# Reading the interface of a minibinder against epoxyqueuosine reductase

Our starting design is an 89-residue minibinder that lays one strand alongside a strand of its target, epoxyqueuosine reductase from the Stenosarchaea group, with helices resting on either side. All the structures and binding effects we discuss are computed, not measured.

Target sequence: MPGVASVVVLGVSVPRGAFSTLPKGRGEYTNTLMAGTATLRVIAFFLARQIEREGFLATIVPTEGSEFGYWYADRATLKADLSLKYAAYHAGLGSFGRNHLLINPDFGARVRMTGILTDAPLDAGSPGAAPFLHPMCEGCGKCAEVCPAGAISWDGSIDRERCADYMFRELGGLRCGMCIRVCPL

Starting binder: MLRINVDDVTADEAVDRIMDYFDRYADPGAPVSYLAIRLNRSDDPDGVGALVVVIPRFDASVRQDPEKRRQFRRFYRAMMRVLLDYVRQ

Predicted starting complex, target first:
């Protein structure tokens, strides 16, 4: 969409129960993530309609995703839409964890996000940058220790191919979720 | 981040808080400005997530134009009505 002036990022928390059943409850976990994504799509659709009533254009970006239809990702790079998490970080919604997820002060990593691109010239404040890495991660490595794919390293890097191969080949497309489950934040 | 407890506000009151937040924290010289809003119910703090607006660099005159300011308020009022309804269910 040409002339993008603003990005609206929306998030909803994921019920804690979805994580408590892991690793055995991967089906329930995956379904709950999909329900969160569907909820976000409905909210975003209503907001996009309101933006159009104000005389602007709006489109809804994919929620971070996989190639198996629960979300969109660039298959060649195995990246979800990282701009959503980066935008959320800059907006002060949280810091990044060693697990490479956005850690919100209230919801931890248990957040699903989507975005709206618009040519509406929306104004917002910038209350200052949170630290990029969440301070608790300096003394913690639970996500790296538990990762079934060995995809998370201590330096905060992630081998997306290992993570994706685990979910696609070992879990049949179900989502893992272990690095979120063990996160004390 | 602007926190709004949905039990305590109407859509118009939420917009007033948003506009006050902009007036206090917006930097007209910044290349990117954004707003982080968290909505919640008192009895369900794990409820609806945050709303973020990320704005590419724009001319500071947009912020001071009374007509654009009124349009900005109308947009946020409509957004708050949708989000407050969602969180309150």
């Amino acid at each position: 969409m040409p002339g993008v002036a603003s990005v609206v990022v929306l998030g909803v928390s994921v019920p804690r129960g979805a994580f408590s059943t892991l690793p055995k409850g991967r089906g329930e976990y995956t379904n709950t993530l999909m329900a969160g994504t569907a909820t976000l799509r409905v909210i975003a659709f209503f907001l996009a309609r309101q933006i159009e009533r104000e005389g602007f254009l709006a489109t809804i970006v994919p929620t971070e995703g996989s190639e198996f239809g629960y979300w969109y990702a660039d298959r060649a790079t195995l990246k979800a839409d990282l701009s959503l998490k980066y935008a959320a970080y800059h907006a002060g919604l949280g810091s990044f964890g060693r697990n490479h997820l956005l850690i919100n002060p209230d919801f931890g990593a248990r957040v699903r996000m989507t975005g709206i691109l618009t040519d509406a010239p929306l104004d917002a404040g910038s209350p200052g940058a949170a630290p990029f890495l969440h301070p608790m991660c300096e003394g913690c490595g639970k996500c790296a220790e538990v990762c079934p794919a060995g995809a998370i390293s201590w330096d905060g890097s992630i081998d997306r191919e290992r993570c994706a191969d685990y979910m696609f080949r070992e879990l049949g497309g179900l989502r893992c979720g272990m690095c979120i489950r063990v996160c004390p934040l | 981040m602007l926190r709004i407890n949905v039990d305590d506000v109407t859509a118009d009151e939420a917009v007033d808080r948003i506009m006050d937040y902009f007036d206090r924290y917006a930097d007209p010289g910044a290349p990117v400005s954004y707003l982080a809003i968290r909505l919640n119910r008192s009895d369900d703090p794990d409820g609806v997530g945050a709303l973020v607006v990320v704005i590419p660099r724009f001319d500071a005159s947009v912020r001071q134009d009374p007509e654009k300011r009124r349009q900005f308020r109308r947009f946020y009022r409509a957004m708050m009505r949708v989000l407050l309804d969602y969180v309150r269910q």

The binder's third strand pairs with the target's backbone at V7, V9 and G11. Its third helix lies against the target helix bearing I43, L47 and I51, while its first helix and second strand meet the target loop around D123, A124 and G125. This design is the current lead as we begin.

## 1. F22->Y

With F22->Y, in the first helix, the ranking stays about the same. Tyrosine keeps the contacts with target D123 and A124 and adds a hydrogen bond to D123, but that brings no clear advantage, so F22 stays.

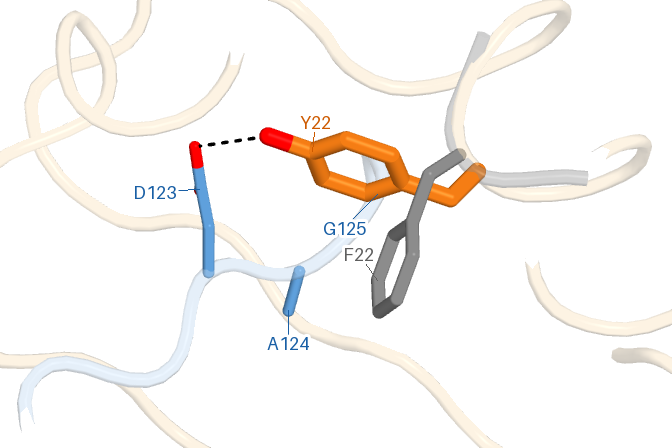
F22->Y beside target D123, A124 and G125, with the old side chain gray, the new one orange and target residues blue. Only one of the repeated predictions is pictured each time, with dashes for its possible hydrogen bonds; some don't hold up in repeat predictions, and the text doesn't count them.

## 2. M1->R

The M1->R mutant is less likely to bind, by the model. The binder's terminal methionine rests against target L93, whereas arginine cannot be placed reliably. Losing a hydrophobic contact may be the cost.

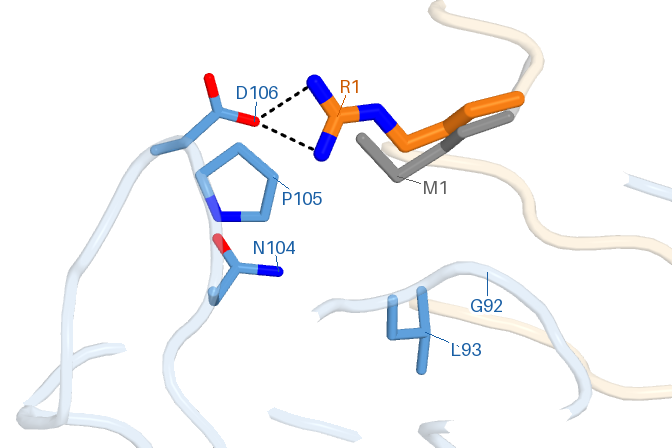
M1->R near target L93, N104 and D106.

## 3. F75->W

F75->W, in the third helix, makes little difference to the calculation. Both rings touch target I51 and L122, which suggests that extra bulk fits here but earns nothing.

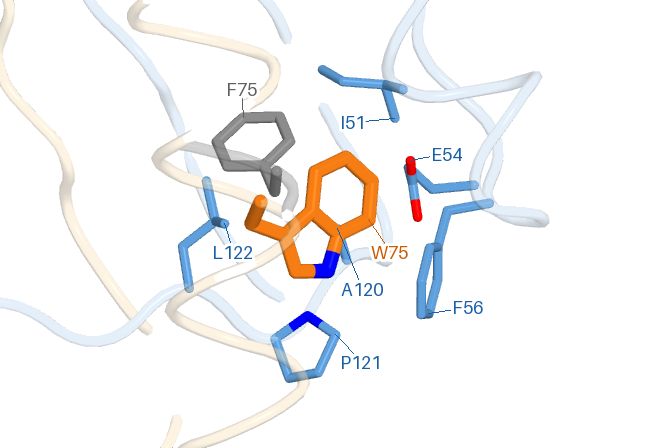
F75->W among target I51, F56 and L122.

## 4. L35->Q

On the second strand, L35->Q ranks level with the current lead. Glutamine meets target A124 just as leucine does, so this contact apparently tolerates a polar side chain.

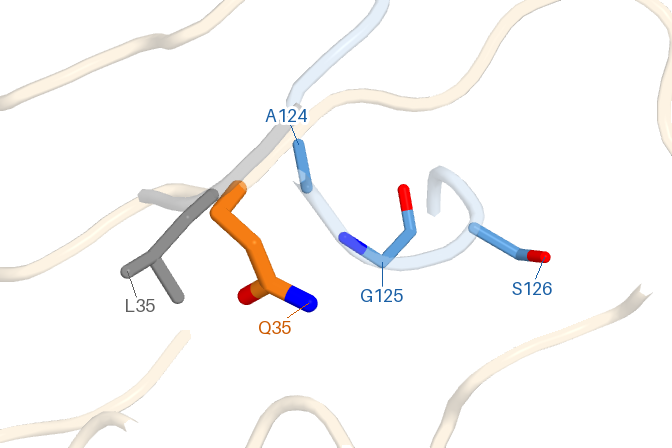
L35->Q alongside target A124, G125 and S126.

## 5. Y34->V

Next door, Y34->V leaves the modelled interaction essentially unchanged. Valine trades contact with target H90 for P127, while keeping target A91 and the backbone hydrogen bond to G125. We stay with the starting design.

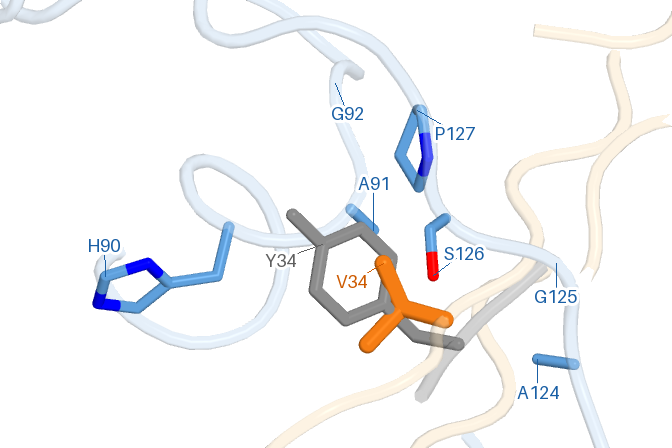
Y34->V with target H90, A91, G125 and P127.

## 6. F22->N

F22->N ranks far higher and becomes the current lead. Like phenylalanine, asparagine touches target D123 and A124, but it also hydrogen-bonds to the backbone of target D123 and G125. A short amide plausibly matches this loop's exposed backbone in a way that neither phenylalanine nor the longer tyrosine can.

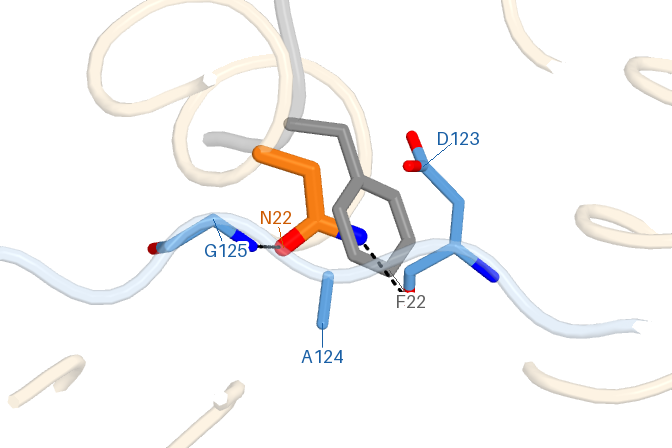
F22->N beside target D123, A124 and G125.

## 7. D46->M

The calculation disfavors D46->M, a replacement in a binder loop. Aspartate forms a salt bridge with target R16, along with backbone-mediated hydrogen bonds to R16 and R110. Methionine retains only a contact with target D106, so the lost polar links probably explain the decline.

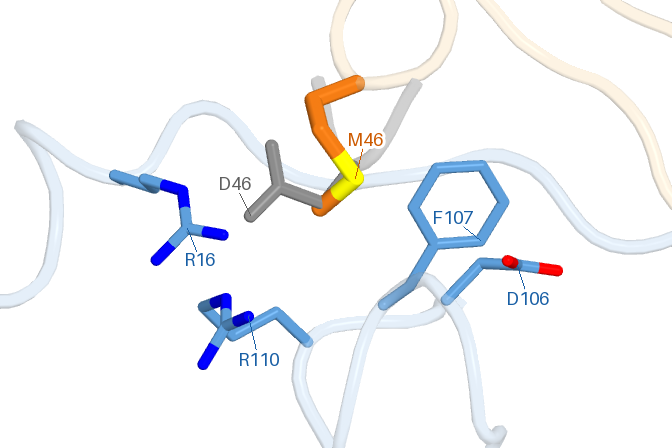
D46->M near target R16, D106 and R110.

## 8. F72->S

With F72->S, the modelled interaction gets stronger, and we carry it forward. This third-helix phenylalanine lies against target P121, L122 and D123; serine instead hydrogen-bonds to the backbone of D123. Binder V62 also gains contact with that loop. Again, a small polar group seems to suit the loop better than a ring.

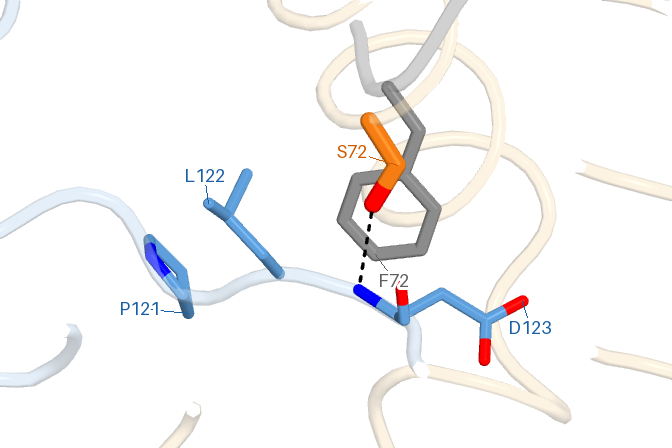
F72->S next to target P121, L122 and D123.

## 9. F75->V

F75->V ranks about the same as the current lead and is set aside. Valine gives up target V8, I51 and T118, keeps A120 and L122, and picks up E54 and F56. The exchange looks roughly even.

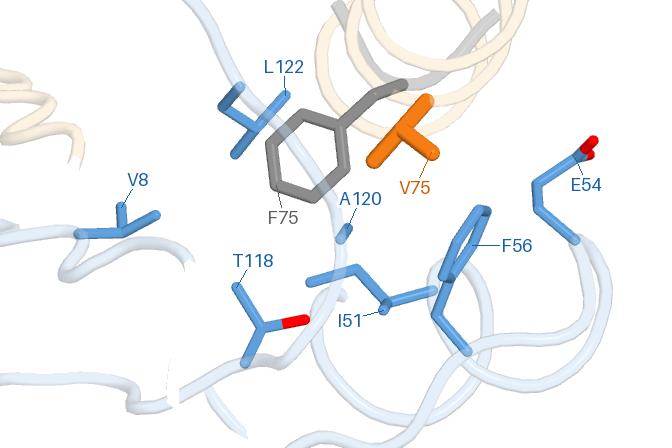
F75->V among target I51, E54, F56 and L122.

## 10. R57->A

The model is indifferent to R57->A, on the third strand. Arginine touches target A5 and shares a backbone hydrogen bond with it, while alanine only grazes target V4 and S6. New contacts elsewhere, including binder I55 with target V7, may compensate. R57 stays.

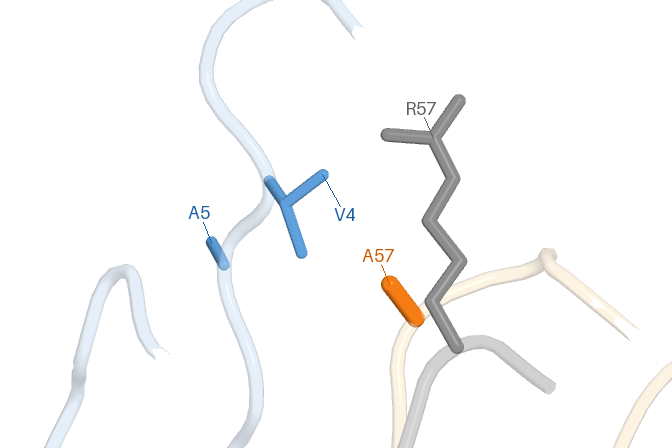
R57->A beside target V4 and A5.

## 11. V52->D

V52->D is more likely to bind, by the model, and joins the current lead. Just before the replacement, this third-strand valine touches only target L10. Aspartate pairs its backbone with target G11, contacts L93 and hydrogen-bonds to N104, which binder R38 now bonds to as well. This polar network seems to outweigh the links lost to target S13 and R16.

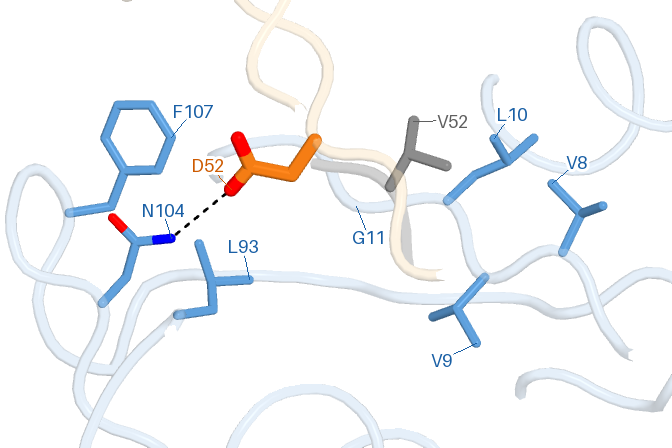
V52->D with target L10, G11, L93 and N104.

## 12. F58->E

The modelled interaction gets weaker with F58->E. Just beyond the binder's third strand, phenylalanine covers target A5, S6 and V7, whereas glutamate finds no lasting partner. That largely nonpolar stretch presumably offers a charge little in return.

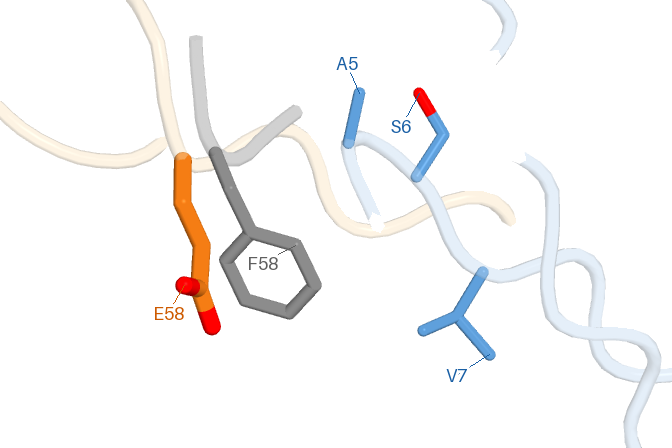
F58->E alongside target A5, S6 and V7.

## 13. Y34->V

Y34->V, now made on the current lead, ranks far lower. Here tyrosine touches target A87, H90 and A91, with backbone bonds to G125 and S126. Valine makes the same contacts it did earlier, but now forfeits target A87 and S126 as well as H90. The likely lesson is that a replacement's cost depends on how engaged the original residue has become.

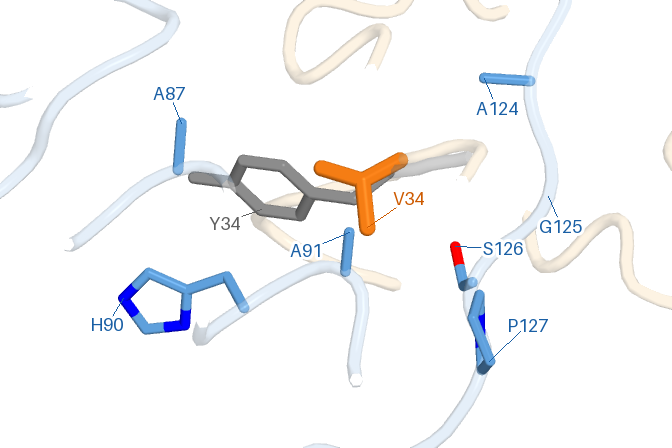
Y34->V near target A87, H90, A91 and S126.

## 14. I55->R

I55->R is strongly disfavored by the calculation. From the third strand, isoleucine bridges target V8 and L122. Arginine keeps L122 and bonds to its backbone, but loses V8; the hydrogen bonds from binder D52 to target G11 and binder R38 to target N104 also disappear. A long, charged side chain in this hydrophobic spot may unsettle the strand pairing.

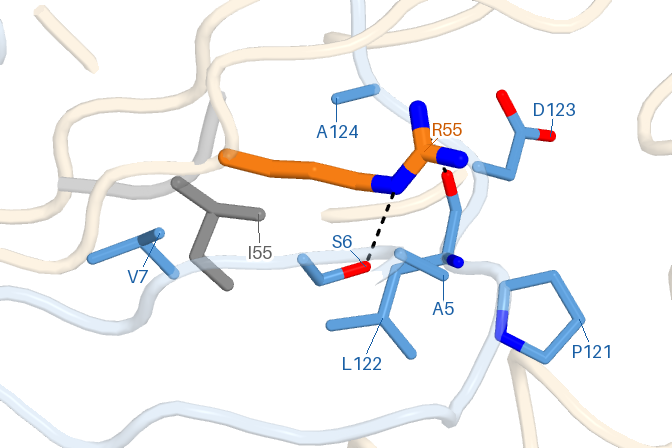
I55->R with target V7, L122 and D123.

## 15. Y25->H

In the first helix, Y25->H ranks lower. Tyrosine lies along target G125, S126 and P127, while histidine makes only a backbone hydrogen bond with S126. The larger ring probably covers this end of the loop better.

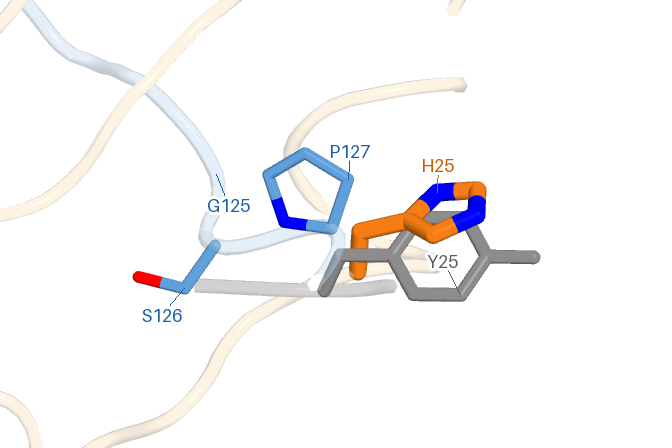
Y25->H beside target G125, S126 and P127.

## 16. F75->V

This time F75->V is favored by the calculation, and we keep it. Valine again trades target V8, I51 and T118 for E54, while touching F56, A120 and L122. Now, though, binder P56 and D59 gain backbone bonds to target V7 and A5, respectively. The two backgrounds differ only by V52->D, so the smaller side chain may let the strand pair further once binder D52 is present.

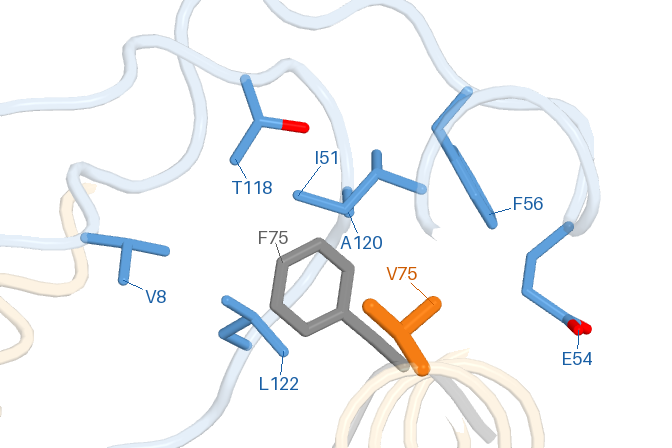
F75->V among target V8, I51, E54, F56 and L122.

## 17. L35->H

L35->H leaves the ranking about where it is, and leucine stays. Histidine touches target A124, as leucine and glutamine do, which again suggests a permissive position.

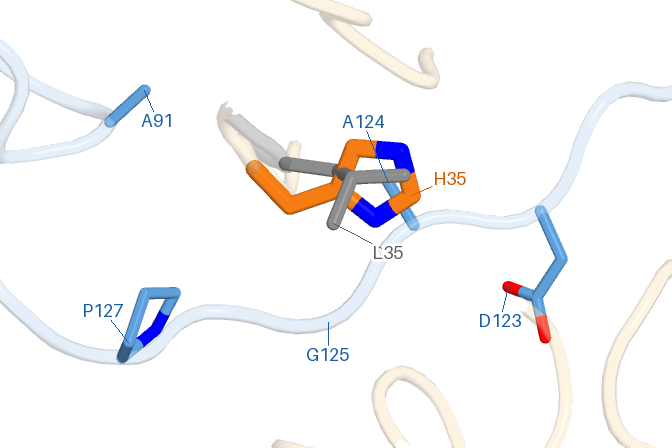
L35->H near target A91, A124 and G125.

## 18. Y86->I

Y86->I, late in the third helix, is neither favored nor disfavored, and is not kept. Tyrosine reaches target T39 and I43, and isoleucine only I43, so the T39 contact appears dispensable.

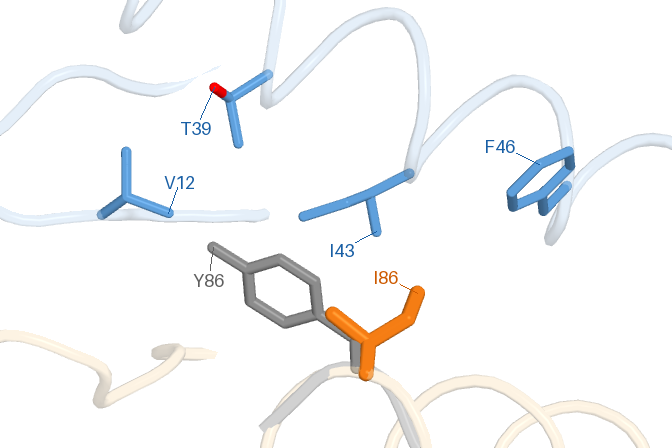
Y86->I with target T39, I43 and F46.

## What this target wants

The best design overall carries F22->N + V52->D + S72 in place of F72 + F75->V, and it ranks far higher than the start, with a confidently predicted interface.

Final binder: MLRINVDDVTADEAVDRIMDYNDRYADPGAPVSYLAIRLNRSDDPDGVGALDVVIPRFDASVRQDPEKRRQSRRVYRAMMRVLLDYVRQ

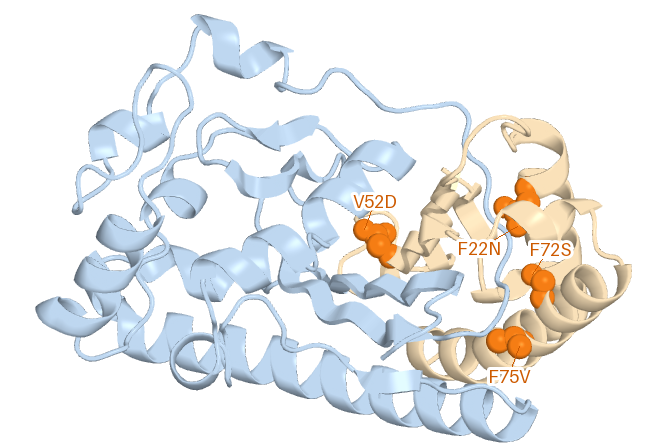
The final complex, with the target pale blue, the binder pale orange and the side chains that differ from the start as orange spheres.

The predictions favor a binder strand paired along target A5 to G11, with hydrophobic I55 and aromatic F58 on the binder, and aspartate at binder position 52 reaching target N104. At the target loop around D123, they favor small polar side chains that bond to backbone, as binder N22 and S72 do. Tyrosines suit binder positions 25 and 34, covering the far end of that loop and the target helix around H90. Valine is preferred at binder position 75 once D52 is present, while positions 35, 57 and 86 tolerate the replacements tried.

The calculations argue against putting charges on the nonpolar contacts at binder positions 1, 55 and 58, or shrinking those two tyrosines once they are fully engaged. They also disfavor removing the acid at binder position 46 while it pairs with target R16.